# Shaping a nanobody against an Acinetobacter SinR family protein

The target is a SinR family protein from Acinetobacter, or possibly one domain of it: MAAYSITYDLHKIKNYTRLQEGIDALSGMIWVKPTLSQFIVKTTYTSSQIRDFLKSYVDHDDTIFVAKIDLNDWASYNVEQKLVDPLKTTFF

The starting binder is a nanobody (VHH): QLQLVESGGGLVQAGGSLRLSCTASGSADRMGWFRQGPGKEREFVAVIFLLSGSTYYVDSVKGRFTISRDNAKNTLYLQMNSLKSEDTAVYYCAALVGDYVSELYWGKGTRVTVSS

Predicted structure:
Amino acid sequence: MAAYSITYDLHKIKNYTRLQEGIDALSGMIWVKPTLSQFIVKTTYTSSQIRDFLKSYVDHDDTIFVAKIDLNDWASYNVEQKLVDPLKTTFF
Amino acid sequence: QLQLVESGGGLVQAGGSLRLSCTASGSADRMGWFRQGPGKEREFVAVIFLLSGSTYYVDSVKGRFTISRDNAKNTLYLQMNSLKSEDTAVYYCAALVGDYVSELYWGKGTRVTVSS
């Protein structure tokens, strides 16, 4: 399993609920949003597979960017502790 | 505090069927089933989104398992058909309530044993 940051911009018809359903399906309901337009997940999927999976959960004019991240080297500023703590624990 | 109670587990022959139930003490946005086989980590099985009614299943159970909910009874179901020995596990009901982080509430689990 590897950790990924998934960032997005939804345009015009902004169905955030539909995207979150895709994230739940992809991540097995285990994720965190350190910022408003970002999910952090762990999955066995590659970045390309994540992108291809999530394409059916957004509209064609929406933006998705997926990057593999290192949970041993990250930092945050002014992020609530309840959103930072899962990144430090075995829960994630 | 959300409480979840699973039931319906048991011993069943391969090819058989079993229906699991989960009664919740309150509401959640998303509910799902996880399972933990002998010597394995807990794994995701299925989720239902209570508002949209959409469902998603892990590939290994797709076409065999059906997740559903009775809103009037506040009860989540997992219908398991064409059971295989690989489906032997403790099945957990889970409810997710967080908007910015997964806050999962778990039941105690119900055991399913599939014999050949």
């Amino acid at each position: 399993m590897a950790a990924y940051s998934i960032t997005y911009d939804l345009h015009k018809i902004k169905n955030y609920t539909r995207l979150q359903e895709g994230i739940d399906a992809l991540s097995g309901m285990i994720w965190v949003k350190p910022t408003l337009s970002q999910f952090i997940v762990k999955t066995t999927y590659t970045s390309s597979q994540i992108r291809d999976f999530l394409k059916s959960y957004v509209d064609h004019d929406d933006t998705i960017f997926v990057a593999k991240i290192d949970l041993n080297d990250w930092a945050s500023y002014n992020v609530e502790q309840k959103l930072v703590d899962p990144l430090k624990t075995t829960f994630f | 505090q959300l409480q979840l109670v699973e039931s319906g587990g048991g011993l069943v022959q391969a090819g058989g069927s079993l229906r699991l139930s989960c009664t919740a003490s309150g509401s959640a946005d998303r509910m799902g089933w996880f399972r933990q086989g002998p010597g394995k980590e807990r794994e995701f099985v299925a989720v239902i989104f209570l508002l949209s009614g959409s469902t998603y299943y892990v590939d290994s159970v797709k076409g065999r398992f059906t997740i559903s909910r009775d809103n009037a009874k506040n009860t989540l179901y997992l219908q398991m058909n064409s059971l295989k020995s690989e489906d032997t596990a403790v099945y957990y009901c889970a409810a997710l309530v967080g908007d910015y982080v997964s806050e999962l509430y778990w039941g105690k689990g119900t055991r399913v044993t599939v014999s050949s």

Residues are numbered sequentially along each chain, not by an antibody scheme. All structures and binding outcomes here are computed, and none is measured.

The site centres on the target loop from G28 to K33. In the starting model, nanobody framework residues F34, F44 and V47 gather around target M29, while Y100 and S102 of the third binding loop, CDR3, pair with the target backbone. Target helices flank this centre: E21, D24, A25 and F53 face the nanobody's CDR2 region, and L83 and P86 face CDR3.

Each step alters the parent sequence, the best design so far. Residues belong to the nanobody unless marked as the target's.

## CDR2 and CDR3 across the site

Step 1. What do S54Y and L104R do together?

Result: The pair is predicted to be strongly deleterious. In the parent, S54 hydrogen-bonds to target E21 and L104 rests against target M29 and I30. The variant has no reliable pose. A bulky ring may displace the hydrogen bond, or a charge may suit the hydrophobic patch poorly.

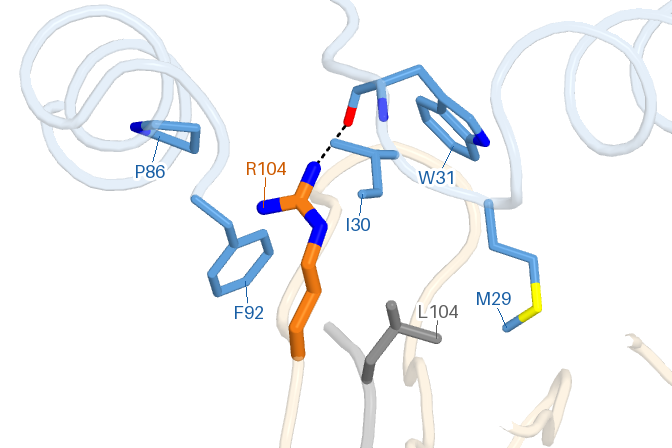
L104R near target M29, I30, W31, P86 and F92, with the old side chain gray, the new one orange and target residues blue. Dashes in these pictures mark polar contacts in a single prediction; a bond that most other predictions lack is treated as absent in the text.

Step 2. How does E103D in CDR3 fare?

Result: It is predicted to be deleterious. E103 has no steady target partner and the variant cannot be placed with confidence, so contacts do not explain the cost.

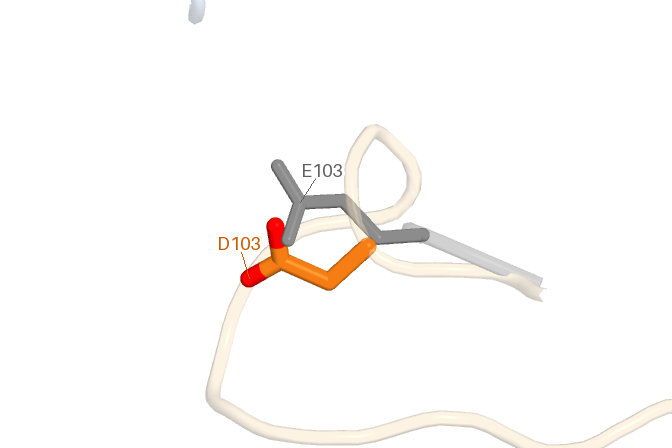
E103D, with no target residue near enough to draw.

Step 3. What follows from F49I in CDR2?

Result: The prediction is deleterious. F49 lies against target E21 and D24, and the variant's placement is uncertain. A flat ring may cover this helix surface better than branched isoleucine.

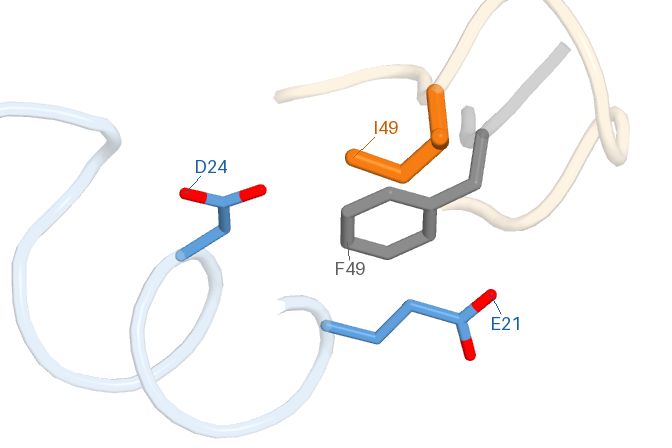
F49I beside target E21 and D24.

Step 4. What does G98D do in CDR3?

Result: This substitution is predicted to be deleterious. G98 only grazes target W31, and no dependable pose emerges with aspartate. The loop may need glycine's small size or backbone freedom.

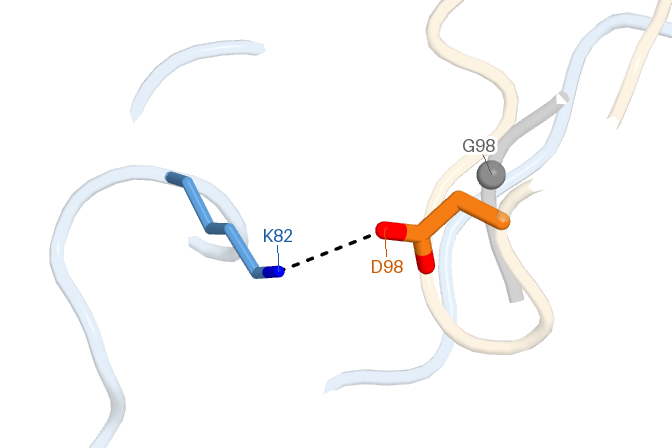
G98D near target K82.

Step 5. What is the effect of S102F?

Result: A strongly deleterious effect is predicted. S102 hydrogen-bonds to the backbone of target M29 and W31 and touches target I30. Phenylalanine lacks the hydroxyl and probably crowds this close approach, though its complex is too uncertain to read.

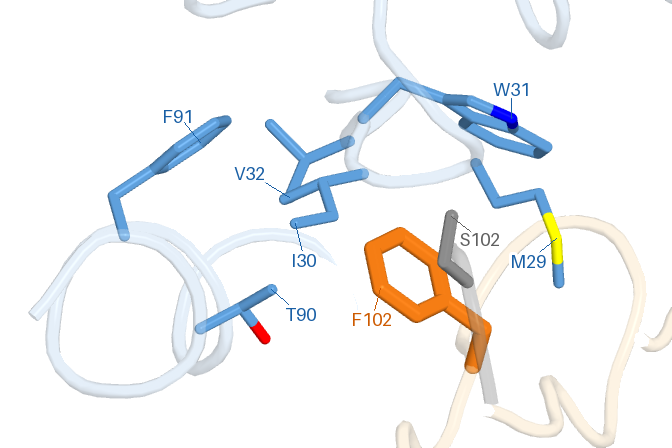
S102F among target M29, I30, W31, V32, T90 and F91.

Step 6. What happens with S52T and D99E?

Result: Together they are predicted to be strongly beneficial, and both enter the parent sequence. T52 keeps serine's hydrogen bond to target E21 and adds packing against it, plausibly through the extra methyl group. E99 brushes target W31 and K33 as D99 does, but no longer target Q20. V101 also gains contact with target F91. Neither substitution can be credited alone.

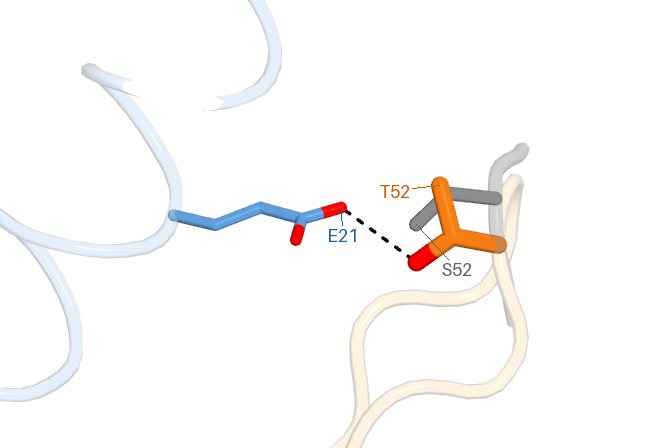
S52T beside target E21.

## Around the central target loop

Step 7. How do Y100R and S102W fare together?

Result: They are predicted to be strongly deleterious. Y100 pairs its backbone with target K33 and packs against target K33, L36 and L83, while S102 bonds to target M29 and W31. The variant finds no convincing pose. Bulk at 102 could suffice, as in step 5, leaving arginine's share unknown.

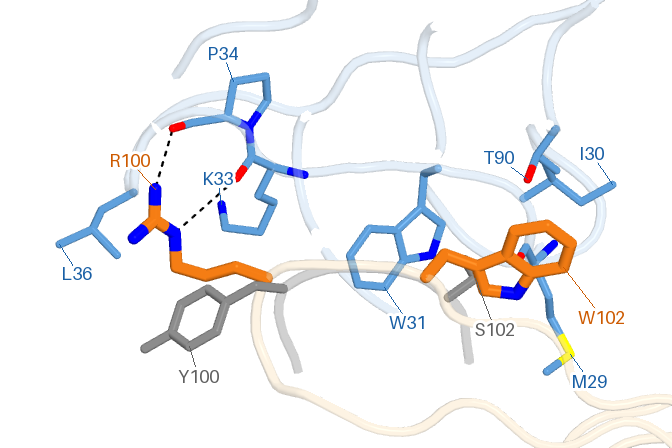
S102W and Y100R with target M29, I30, W31, K33, P34, L36 and T90.

Step 8. What about Y100I with L104I?

Result: The combination is predicted to be strongly deleterious. The parent's Y100 covers target K33, L36 and L83, and L104 meets target M29 and I30. The new contacts are uncertain. Both replacements are hydrophobic, which suggests that shape matters at one or both positions.

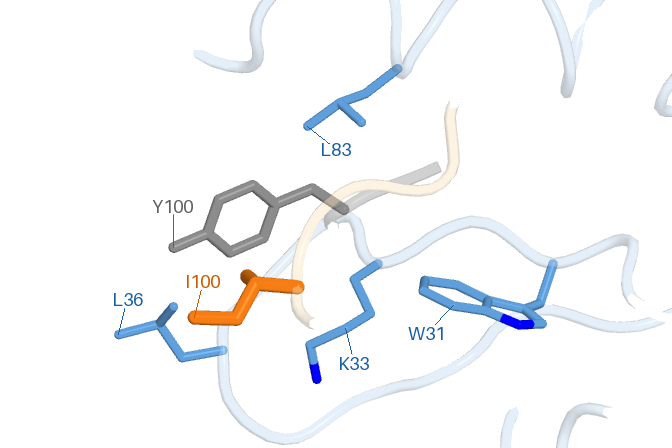
Y100I near target W31, K33, L36 and L83.

Step 9. What does V101Y change?

Result: It is predicted to be deleterious. Valine nestles against target V32, L83 and F91, whereas tyrosine meets target V32 and P86. Packing also disappears between T52 and target E21, Y56 and target F53, and Y100 and target K33. The larger ring may shift the whole nanobody.

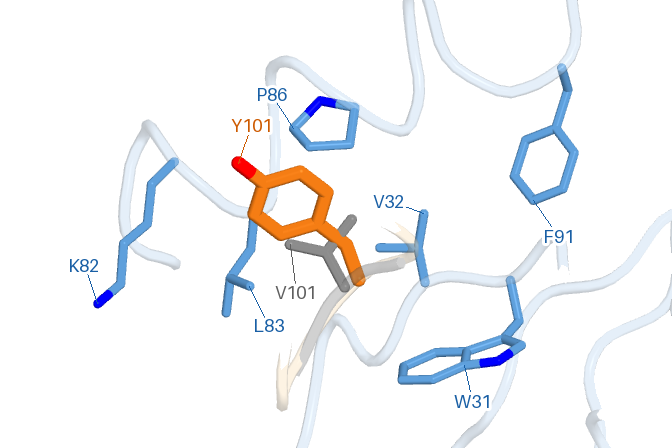
V101Y among target W31, V32, K82, L83, P86 and F91.

Step 10. What comes of Y56M with S102Y?

Result: The predicted effect is strongly deleterious. The pair removes a ring lying against target A25 and F53 and replaces the serine bonded to the target loop. No trustworthy pose results, and either change could be responsible.

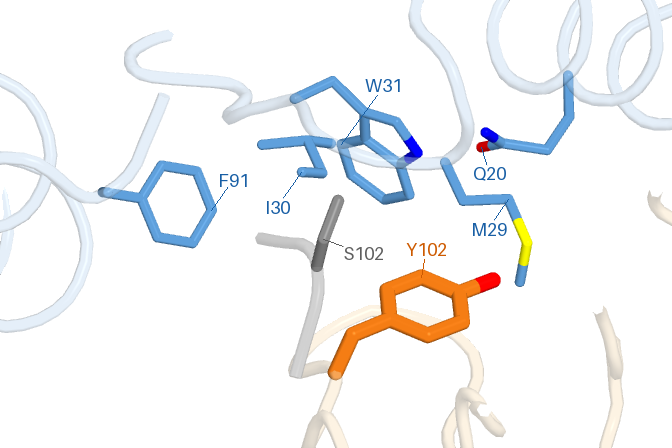
S102Y, laid onto the earlier design's pose, with target Q20, M29, I30, W31 and F91.

Step 11. How does G98D behave in the parent carrying T52 and E99?

Result: Here it is predicted to be strongly deleterious. Glycine's light touch on target W31 gives way to a salt bridge with target K82. However, L96 loses its packing against target M29, Y100 against target K33, and V101 against target V32. The charge pair apparently cannot repay a disturbed CDR3.

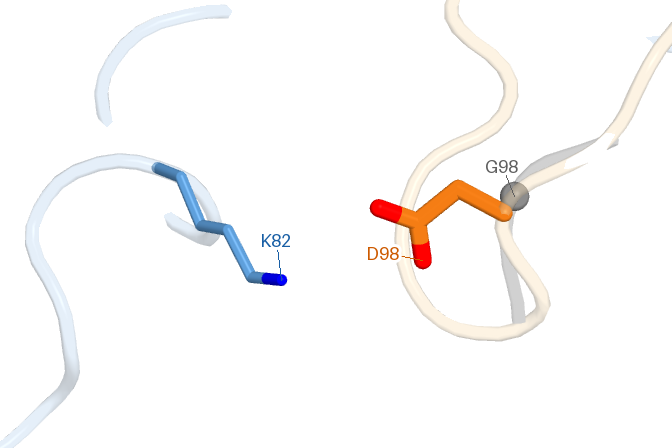
G98D beside target K82.

Step 12. What does L96N do near the start of CDR3?

Result: It is predicted to be beneficial and is carried forward. Leucine's packing against target M29 and W31 is exchanged for a hydrogen bond to the backbone of target M29. Y100 loses contact with target L83, and S102 loses a hydrogen bond to target W31. A polar amide may suit this backbone edge well enough to offset those losses.

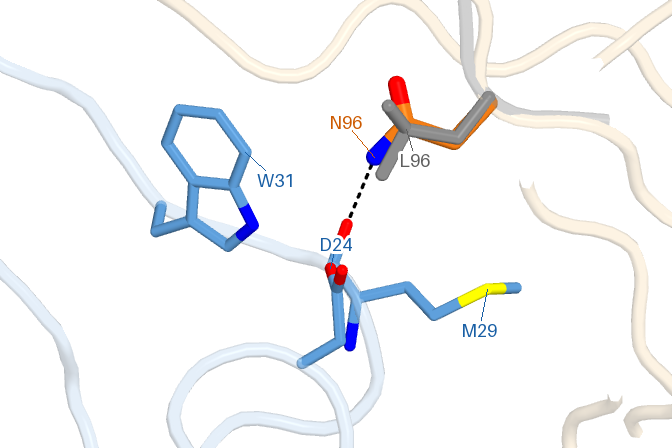
L96N near target D24, M29 and W31.

Step 13. What does E103D do with N96 in place?

Result: A strongly deleterious outcome is predicted. Neither acid contacts the target steadily. V101 trades target F91 for P86, L104 loses target M29, and Y56 gains target Y57. The shorter side chain may alter the loop's shape, but direct contacts offer no explanation.

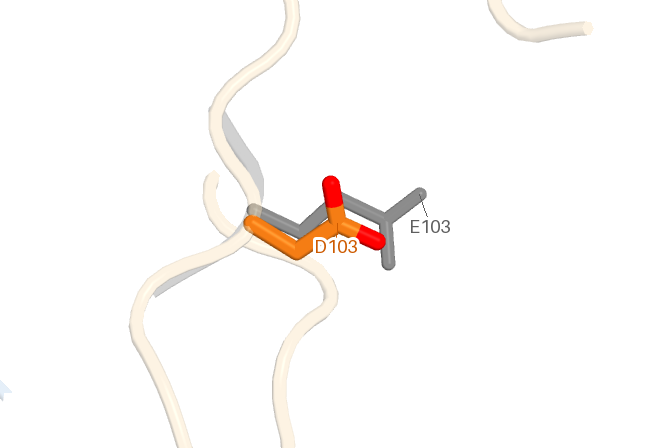
E103D, with no target residue within drawing range.

## The target helix carrying E21 and D24

Step 14. How does F49R fare?

Result: It is predicted to be strongly deleterious. Phenylalanine packs against target E21 and D24, whereas arginine only skims target T17, Q20 and E21 and forms no salt bridge. V101 again moves from target F91 to P86. As in step 3, the ring seems important, even beside acidic residues.

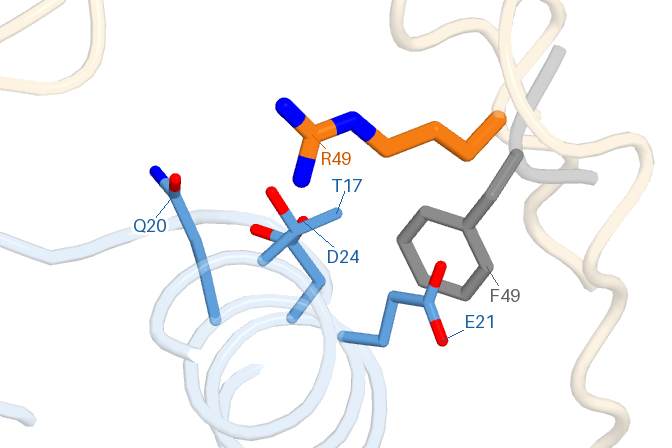
F49R near target T17, Q20, E21 and D24.

Step 15. What do R30Y in CDR1 and V97S in CDR3 do?

Result: The pair is predicted to be strongly deleterious. Tyrosine cannot make R30's salt bridge to target D24, and V97 has no steady target contact to lose. With no reliable pose, tyrosine's bulk and a loss of support within CDR3 both remain possible causes.

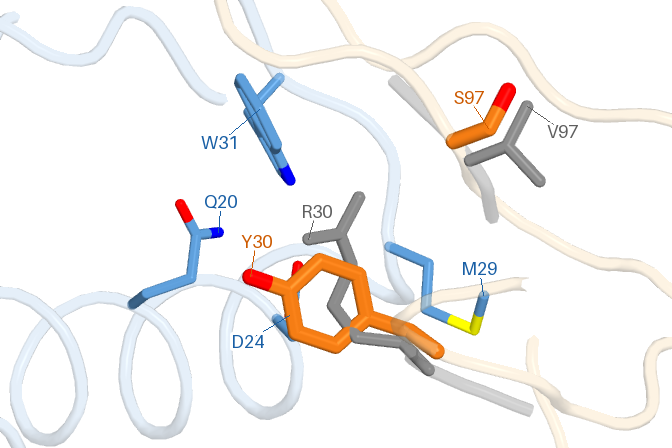
R30Y and V97S with target Q20, D24, M29 and W31.

Step 16. What is the effect of R30T?

Result: This substitution is predicted to be beneficial and joins the parent sequence. The salt bridge to target D24 gives way to faint contact with target D24 and M29. Y100 regains target L83, and S102 regains its hydrogen bond to target W31, although N96 loses its bond to target M29 and S102 its packing against target I30. A smaller residue may let CDR3 settle differently.

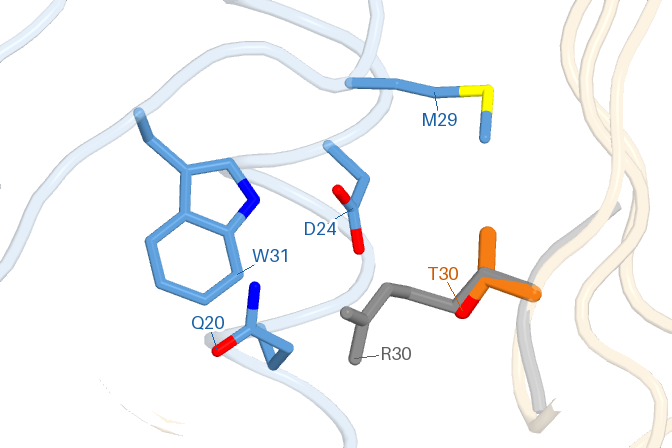
R30T near target Q20, D24, M29 and W31.

## The tyrosines on either flank

Step 17. What does Y56M do alone?

Result: It is predicted to be strongly deleterious. Y56 lies against target A25 and F53, and the variant cannot be positioned reliably. Flexible methionine is probably a poor substitute for a broad, rigid ring on this hydrophobic patch.

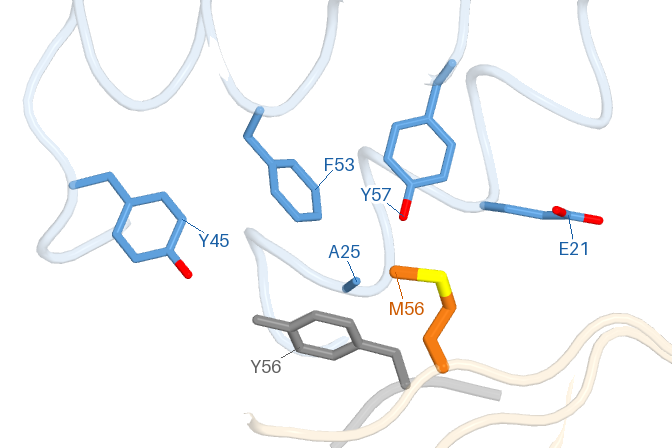
Y56M with target E21, A25, Y45, F53 and Y57.

Step 18. What follows from Y100V?

Result: The change is predicted to be deleterious. Valine keeps the backbone hydrogen bond to target K33 and the contact with target L83, but loses tyrosine's packing against target K33 and L36. The ring's reach appears to add something beyond backbone pairing.

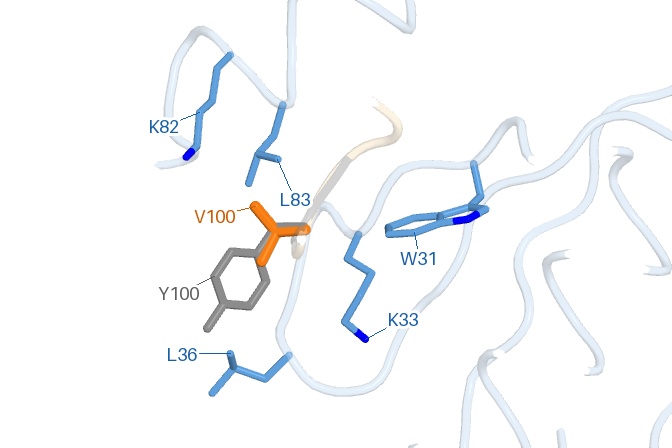
Y100V among target W31, K33, L36, K82 and L83.

## The whole interface

The best design carries R30T, S52T, L96N and D99E, together predicted to be strongly beneficial relative to the start: QLQLVESGGGLVQAGGSLRLSCTASGSADTMGWFRQGPGKEREFVAVIFLLTGSTYYVDSVKGRFTISRDNAKNTLYLQMNSLKSEDTAVYYCAANVGEYVSELYWGKGTRVTVSS

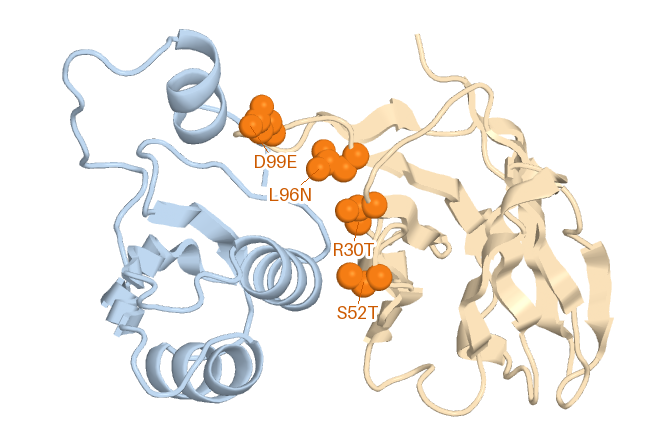
The final complex, with the target pale blue, the binder pale orange and side chains that differ from the start as orange spheres.

The predictions favor a CDR3 fitted closely to the target loop: a small hydrogen-bonding serine at 102, a tyrosine at 100 reaching target K33, L36 and L83, and a compact valine at 101 against target V32, L83 and F91. Hydrophobic F34, F44, V47 and L104 surround target M29, although the first three are never varied and L104 is changed only in pairs.

Against the target helices, they favor aromatic rings at 49 and 56, with a hydroxyl at 52 bonding to target E21. Threonine at 52 is favored in combination with E99. Threonine at 30 and asparagine at 96 are also preferred, though neither makes a firm contact in the final model.

They disfavor large rings at 101 and 102, loss of the rings at 49, 56 and 100, and aspartate in place of G98 or E103. They also argue against pursuing salt bridges at the expense of close packing along the target loop.